# Designing an antibody Fv against a putative acyl carrier protein from Terriglobia

Target (residues unprefixed): MNTVNQEHILTDVLNLLKDLSRDWEYSGEITPDTLIFADLGFESIDAVILASFVQKHYGRPFPFPQLLAEIGQRDTKDLRISELVGFIHQHLNGAAAAGAHS

Starting Fv (heavy chain H: and light chain L:, each numbered sequentially): VH: EVKLLESGGGLVKPGGSLKLSCTASGIAFSKSSMSWVRQIPEKRLEWVASINRKGKIKYPDSVAGRFTISRDNVRNILYLQMSSLRSEDTALYYCARGRYFDYWGQGTLVTVSS VL: DIVMTQAAFSNPVTLGTSASISCRSTKSLVTKNGMTYLYWYLQKPGQSPQLLIYQLKYRFSGVPNRFSSSGSGTDFTLRISRVEAEDVGVYYCAQSPNGVRTFGGGTKLEIK

Predicted structure:
């Protein structure tokens, strides 16, 4: 039984983020605590591209509008890489796990 | 509302110097990369300089060593210091925001002529 | 260096019909993750350039859905359905692996 674990998703996300920011590479270490907007310097356009590539990469829709609405309610309107990884993990496994076994 | 306003253009002799400014409002200036792009009127667009939010700088070979981009994140001003100007540098100089140039100013004209 | 090539003029079009503008690059603009770093800009008469399309297919905010872009790794097309008088101007393609660096020569859209 192969579930997509968070380490695999983290690797996928890091590769995508490096591709998106490669002209203006972030010179600090990218960690699960790194903030997508404040630390990596992503803008609204980058968020659209990121969402599109996550959905293409995993072959399914994700509720990114709901995620963005939740971020918008925060005091700090940002997202850690670990939170993005958790969101992807939840929607790959959590929604499927609601009913599925052998 | 995003506004980018260039200034400092004018007539200058070959070998001379000129400093352009771009005042930005309606954006988080300190969190954006900024660039200069030039155009001979109704002709080719040419990227001239970029500076990211951390101060990393890039130039094409055509201007390297002659132009210096800088930014003032307190006043939200982008600068282009031009030296050793040539007739080929005659153009309308735009400032542009971001990695994708999603907003442009109106441009400031630099004329290099004897 | 990557060269972006455009014809200087489009075929003239009648208002309300479709137009296509072509752009070609000397090297593939596709990354290993499938991103295509191709951009389209419009410069209307007397105005600054404005972003239309980023990363091959994404319309910038406020750009009508009658603008679309498609292509391969080296051959790209901007399509404008139902051309309006305000679409007159010069269309530039641009490429960037990490920020816009080179532009095509521009294609002037002509209306009959």
């Amino acid at each position: 039984m192969n579930t997509v674990n968070q380490e695999h998703i983290l690797t996928d996300v890091l590769n995508l983020l490096k591709d998106l920011s490669r002209d203006w590479e972030y010179s600090g270490e990218i960690t699960p605590d790194t903030l997508i907007f404040a630390d990596l310097g992503f803008e609204s356009i980058d968020a659209v591209i990121l969402a599109s590539f996550v959905q293409k990469h995993y072959g399914r829709p994700f509720p990114f509008p709901q995620l963005l609405a939740e971020i918008g309610q925060r005091d700090t309107k940002d997202l850690r890489i670990s939170e993005l990884v958790g969101f992807i993990h939840q929607h790959l496994n959590g929604a499927a796990a609601a009913g599925a076994h052998s | 509302e995003v506004k980018l306003l260039e200034s400092g253009g004018g007539l200058v002799k070959p070998g001379g110097s000129l400093k352009l400014s771009c005042t930005a409002s309606g954006i988080a200036f300190s969190k954006s990369s900024m660039s200069w792009v030039r155009q001979i009127p109704e002709k080719r667009l040419e990227w001239v300089a970029s500076i990211n939010r951390k101060g990393k700088i890039k130039y094409p070979d055509s201007v390297a060593g002659r132009f210096t981009i800088s930014r003032d994140n307190v006043r939200n001003i982008l600068y282009l210091q031009m030296s050793s100007l040539r007739s080929e540098d005659t153009a309308l100089y735009y400032c542009a925001r971001g990695r994708y140039f999603d907003y442009w100013g109106q441009g400031t004209l630099v004329t290099v002529s004897s | 260096d990557i060269v972006m090539t455009q014809a200087a003029f489009s075929n003239p079009v009648t208002l309300g019909t479709s137009a296509s503008i072509s752009c070609r690059s000397t090297k593939s603009l596709v990354t290993k993750n499938g991103m295509t770093y191709l951009y389209w800009y419009l410069q209307k008469p007397g105005q600054s350039p404005q972003l239309l399309i980023y990363q091959l297919k994404y319309r910038f905010s406020g750009v009508p859905n009658r603008f679309s872009s498609s292509g391969s790794g080296t051959d790209f097309t901007l399509r404008i359905s139902r051309v309006e008088a305000e679409d007159v101007g010069v269309y530039y393609c641009a490429q960037s692996p990490n920020g816009v660096r080179t532009f095509g020569g521009g294609t002037k859209l002509e209306i009959k």

Every structure and binding outcome described here was computed rather than measured.

## Step 1: H:R53K and L:Y54E

H:Arg53 in CDR-H2 hydrogen-bonded to the backbone of the target's Ala38 and Asp39 and lay against Gly41. Framework residue L:Tyr54 rested on Ile45 and Ile49. Together, the swaps badly hurt predicted binding, and the starting design remained the incumbent. No reliable complex emerged. Lysine offers fewer hydrogen bonds than arginine, and glutamate suits isoleucines poorly, so either could have been responsible.

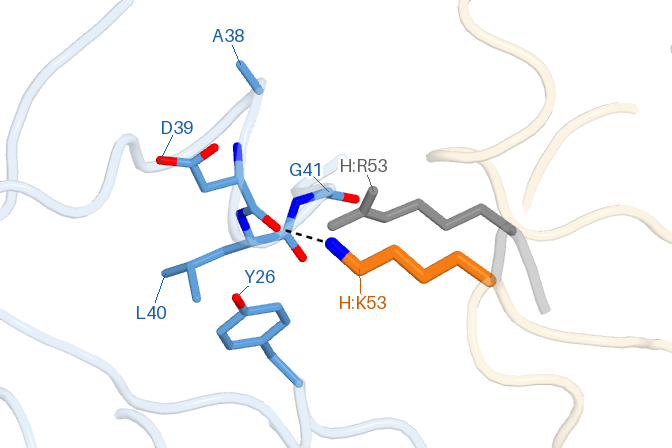
H:R53K near Ala38, Asp39 and Gly41, with the old side chain gray, the new one orange and target residues blue. In every panel, a dashed line is a polar contact in that particular model; a bond that most other predictions lack is treated as absent in the text.

## Step 2: H:R99Y and L:Y37G

H:Arg99 in CDR-H3 formed a salt bridge with Asp46 and touched Trp24. L:Tyr37 in CDR-L1 hydrogen-bonded to the Asp19 backbone and leaned on Arg22. Against the incumbent, these swaps sharply lowered predicted affinity. The variant could not be placed confidently, perhaps because it lost both a charge pair and a bulky packing group.

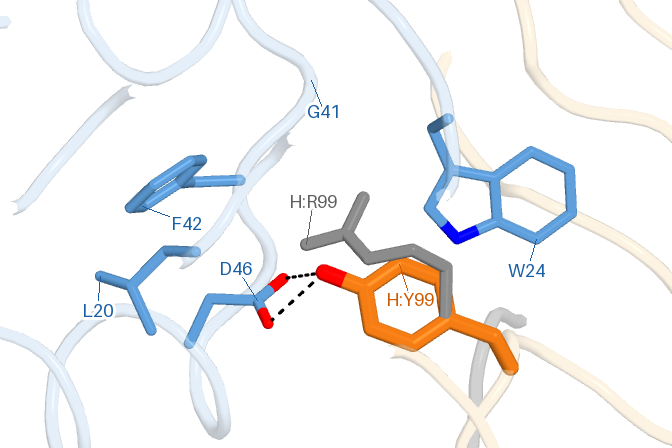
H:R99Y with the target's Trp24 and Asp46.

## Step 3: H:S33M and H:Y100W

H:Ser33 in CDR-H1 only grazed Trp24 and Glu43. H:Tyr100 in CDR-H3 lay across Ile45, Asp46 and Ile49, hydrogen-bonding to Asp46. The predicted result was parity, so the incumbent stayed. Methionine reached Trp24, while tryptophan kept both isoleucines and the hydrogen bond, suggesting that either aromatic donor could serve there.

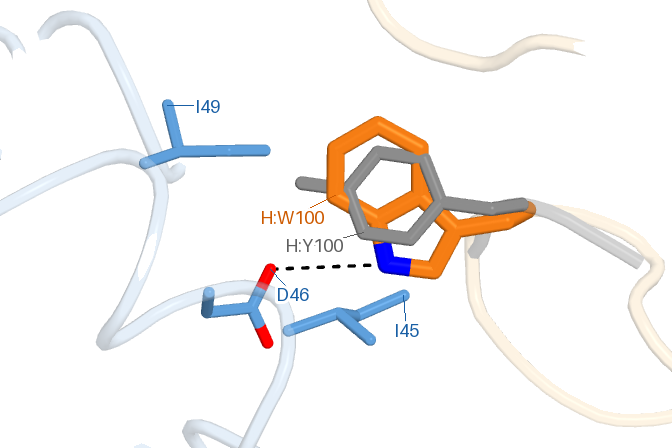
H:Y100W with the target's Ile45, Asp46 and Ile49.

## Step 4: L:Y37E and L:N98Q

L:Tyr37 and, from CDR-L3, L:Asn98 both touched Arg22, with the tyrosine also bonding to the Asp19 backbone. With these swaps, the Fv was expected to bind far worse, and no dependable pose was found. Glutamate might have paired with Arg22, but it also brought negative charge near Asp19 and removed a ring. The glutamine's share was unknown.

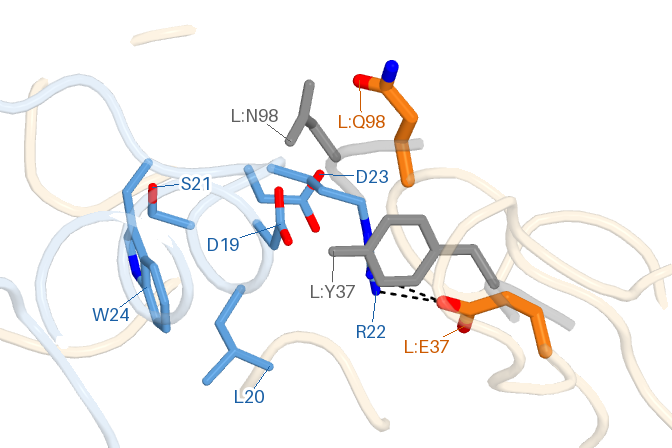
L:Y37E and L:N98Q beside the target's Asp19 through Trp24.

## Step 5: L:Y37I

This swap alone replaced the tyrosine that contacted Arg22 and the Asp19 backbone. The variant performed like the incumbent in the predictions and was not kept. Isoleucine lost the hydrogen bond but still met Arg22, implying that nonpolar bulk could suffice here.

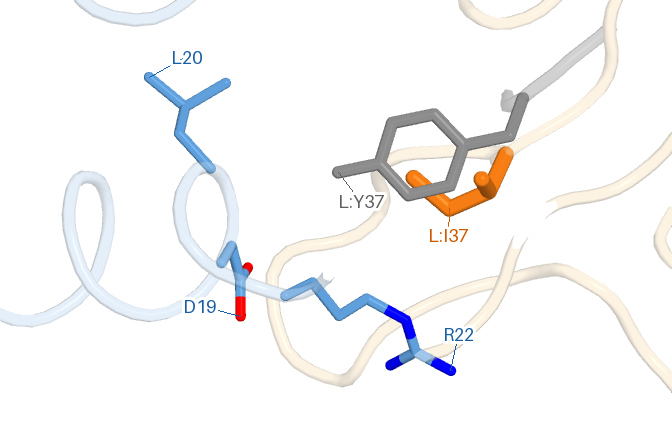
L:Y37I with the target's Asp19, Leu20 and Arg22.

## Step 6: H:S33G and L:Y37W

H:Ser33 sat at the fringe of Trp24 and Glu43, and L:Tyr37 still spanned Asp19 and Arg22. The pair helped predicted binding and gave a new incumbent. Glycine made no lasting contact. Tryptophan gave up the backbone hydrogen bond but covered Leu20 as well as Arg22. Broader nonpolar packing would fit all the swaps at L:37, although the glycine may also have contributed.

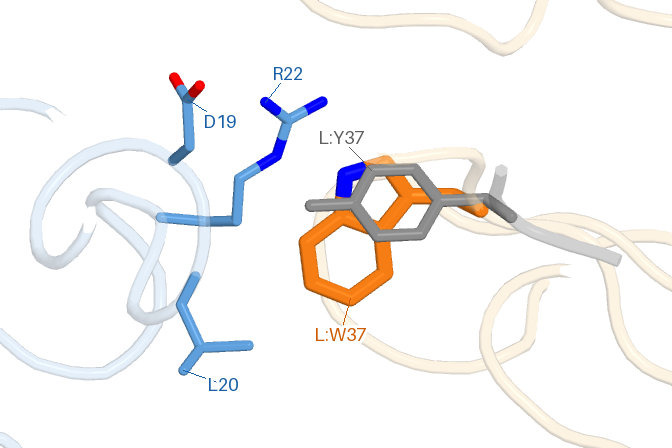
L:Y37W with the target's Asp19, Leu20 and Arg22.

## Step 7: H:D102E and L:S96G

H:Asp102 in CDR-H3 touched Ile45 and sat near the like-charged Glu43. L:Ser96 in CDR-L3 had no persistent target contact. The swaps raised predicted affinity and were carried forward.

Their own contacts were unchanged and did not explain the gain. Elsewhere, H:Arg53 gained a salt bridge with Glu25, and H:Lys56 and H:Arg99 bonded to the backbones of Asp23 and Gly41, respectively, while H:Tyr100 lost some packing. The loops may have settled differently.

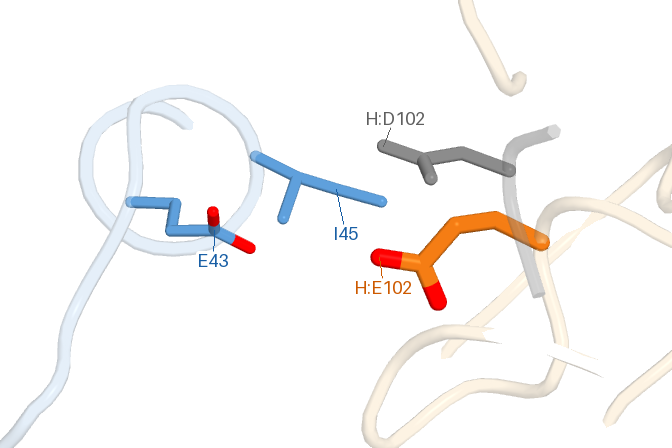
H:D102E with the target's Glu43 and Ile45.

## Step 8: H:R53S, H:R99L and L:Y54M

H:Arg53 paired with Glu25 and held the Ala38 and Asp39 backbone. H:Arg99 paired with Asp46, bonded to the Leu20 and Gly41 backbone and touched Phe42. L:Tyr54 covered Ile45 and Ile49, bonding to the former's backbone. The predicted result was a loss relative to the incumbent.

Serine only bonded to the Glu25 backbone, leucine only touched Ser21, and methionine retained both isoleucines without the hydrogen bond. Removing the arginines' salt bridges to this acidic surface was a likely cost.

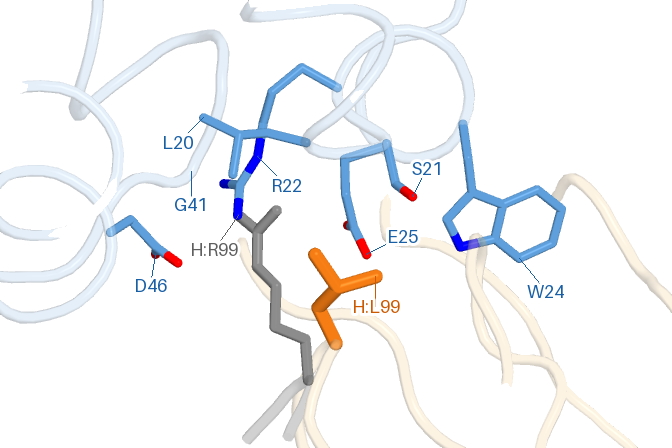
H:R99L near the target's Leu20, Ser21, Gly41 and Asp46.

## Step 9: L:Y58N and L:P97I

L:Tyr58 in CDR-L2 rested on Ile49 and Ser52, while L:Pro97 in CDR-L3 then had no regular target contact. The swapped Fv was expected to bind worse and was dropped. Asparagine merely brushed Val48, Ile49 and Ser52, and isoleucine scarcely reached Arg22. CDR-H2 also lost contacts with Asp23 and Trp24. Asparagine was probably too short and polar for this helix face, though replacing proline could have altered its loop.

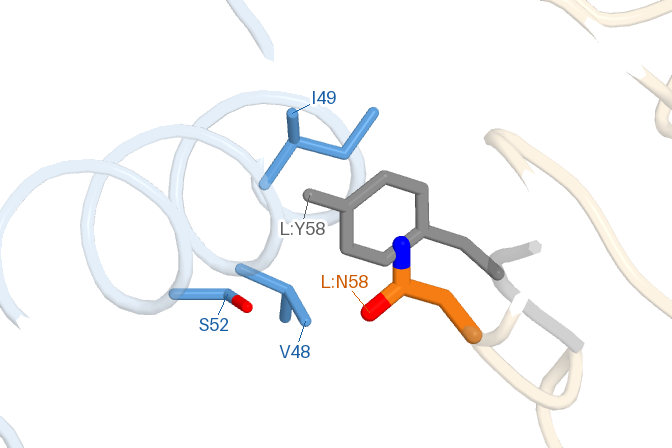
L:Y58N with the target's Val48, Ile49 and Ser52.

## Step 10: H:R99A and L:T31L

H:Arg99 linked Asp46 with Leu20, Gly41 and Phe42, and L:Thr31 in CDR-L1 hydrogen-bonded to Asp19. The variant underperformed the incumbent in the predictions. Neither new residue held a contact, and L:Trp37 lost Leu20. Both swaps removed an aspartate's polar partner, which plausibly explained the decline.

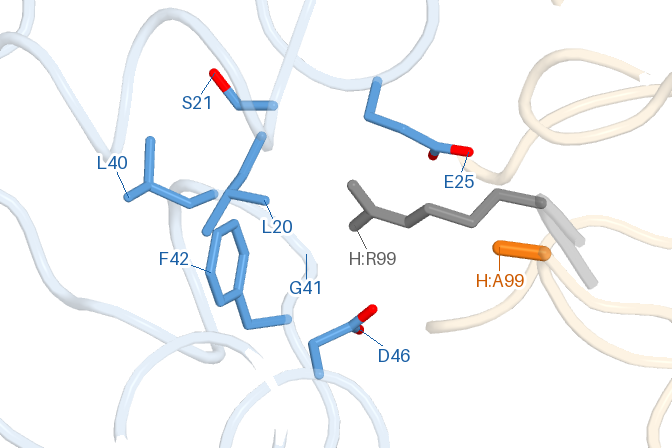
H:R99A near the target's Leu20, Gly41, Phe42 and Asp46.

## Step 11: L:Y54R and L:Y58L

These tyrosines covered one helix, L:Tyr54 at Ile45 and Ile49, and L:Tyr58 at Ile49 and Ser52. Swapping them severely hurt predicted binding. Arginine left the isoleucines for a salt bridge with Asp46, and leucine kept only Ile49. The heavy chain lost its salt bridges with Glu25 and Glu43. The new charge pair apparently could not compensate for these losses and the uncovered hydrophobic patch.

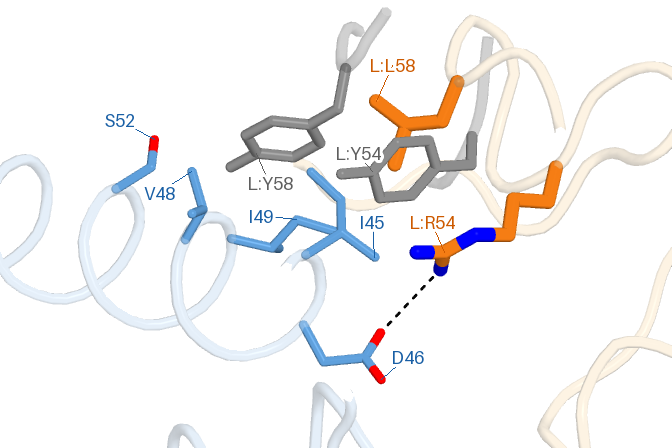
L:Y54R and L:Y58L with the target's Ile45, Asp46, Ile49 and Ser52.

## Step 12: L:N33T

L:Asn33 in CDR-L1 touched Asn15 and Asp19 and bonded to the Asn15 backbone. This swap raised predicted affinity, making a new incumbent. Threonine touched the same residues but hydrogen-bonded to Asp19 instead, suggesting that a short hydroxyl side chain suited that carboxylate. H:Gly33 and H:Arg53 also gained hydrogen bonds with Glu25, so the benefit may not have been purely local.

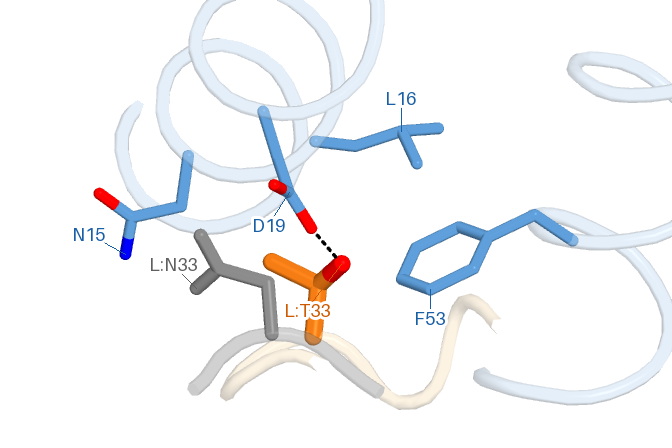
L:N33T with the target's Asn15, Leu16 and Asp19.

## Step 13: H:K56R, H:K58L and L:Y58M

In CDR-H2, H:Lys56 held Asp23 by a salt bridge and a backbone hydrogen bond, and both lysines touched Trp24. L:Tyr58 covered Val48, Ile49 and Ser52, bonding to the serine. The predicted result was a gain, and all three swaps were kept.

Arginine preserved its predecessor's contacts, leucine offered Trp24 an uncharged surface, and methionine lay on Val48 and Ser52. Elsewhere, H:Tyr100 gained Ile49, L:Thr33 gained Leu16 and L:Met35 gained Phe53. Better nonpolar packing may have helped, but no swap was isolated.

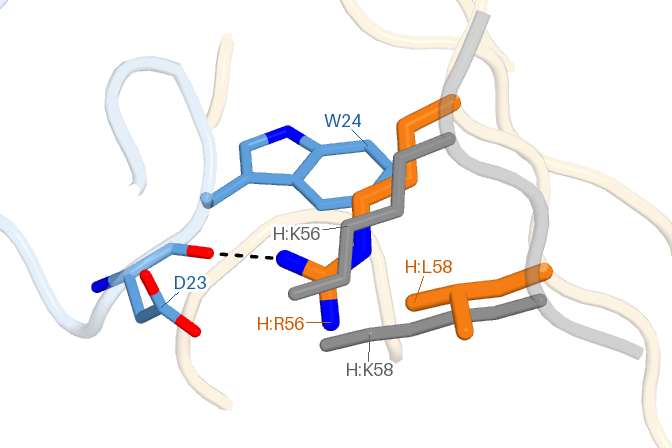
H:K56R and H:K58L with the target's Asp23 and Trp24.

## Step 14: H:R56V, L:T33Q and L:Q55F

H:Arg56 held Asp23 and Trp24, L:Thr33 bonded to Asp19, and L:Gln55 in CDR-L2 touched Ile49. With these swaps, the Fv was expected to bind much worse than the incumbent. Valine lost touch with the target, glutamine kept its packing but not the hydrogen bond, and H:Arg53 lost its salt bridge with Glu25. Phenylalanine added Leu20, which seemingly could not offset the missing polar contacts.

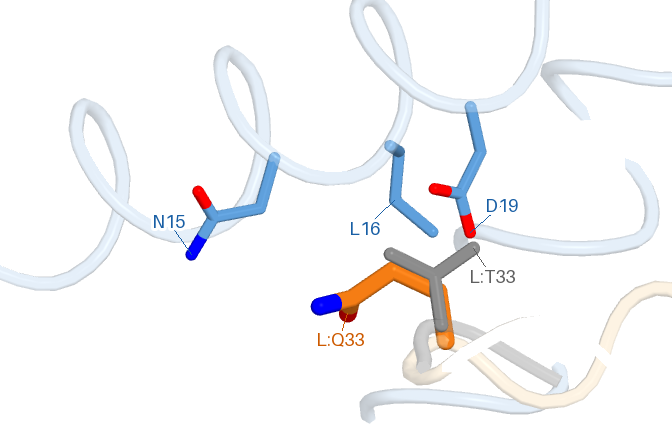
L:T33Q with the target's Asn15, Leu16 and Asp19.

## Step 15: L:T31V and L:Y54R

L:Thr31 hydrogen-bonded to Asp19, and L:Tyr54 sat on Ile45 and Ile49. The variant fell far short of the incumbent in the predictions and yielded no trustworthy pose. Valine lacks threonine's hydroxyl, and arginine again put charge on a hydrophobic patch. Either could have mattered.

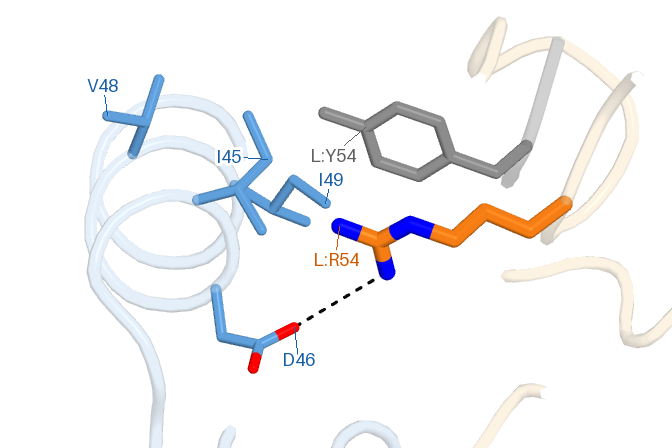
L:Y54R near the target's Ile45, Asp46, Val48 and Ile49.

## What the predictions favored

The best design came from step 13 and carried H:S33G, H:K56R, H:K58L, H:D102E, L:N33T, L:Y37W, L:Y58M and L:S96G. It had a confidently modelled interface and was predicted to bind far better than the start.

Final Fv: VH: EVKLLESGGGLVKPGGSLKLSCTASGIAFSKSGMSWVRQIPEKRLEWVASINRKGRILYPDSVAGRFTISRDNVRNILYLQMSSLRSEDTALYYCARGRYFEYWGQGTLVTVSS VL: DIVMTQAAFSNPVTLGTSASISCRSTKSLVTKTGMTWLYWYLQKPGQSPQLLIYQLKMRFSGVPNRFSSSGSGTDFTLRISRVEAEDVGVYYCAQGPNGVRTFGGGTKLEIK

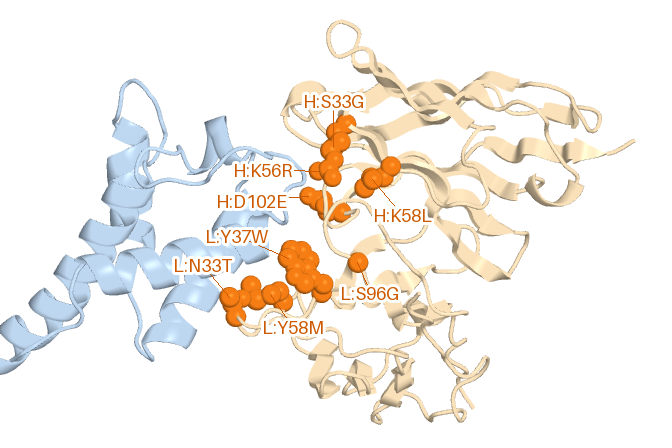
The final complex, with the target pale blue, the binder pale orange and side chains differing from the start as orange spheres.

The predictions favored positive heavy-chain partners for the target's acids: H:Arg53 for Glu25, H:Arg56 for Asp23, H:Arg97 for Glu43 and H:Arg99 for Asp46. Asp19 was best served by the hydroxyls of L:Thr31 and L:Thr33.

Nonpolar surfaces favored bulky, uncharged cover. H:Tyr100 and L:Tyr54 lay over Ile45 and Ile49, with the former also bonding to Asp46. L:Trp37 covered Leu20 and Arg22, L:Met35 met Leu16, Leu20 and Phe53, and L:Met58 met Val48 and Ser52. Trp24 was flanked by CDR-H2, including H:Leu58.

The predictions argued against charge at L:54, glycine or glutamate at L:37, purely nonpolar residues at L:31, and replacing the arginines at H:53, H:56 or H:99. Each of these warnings came from combined swaps, so the cost of any one alone remained uncertain.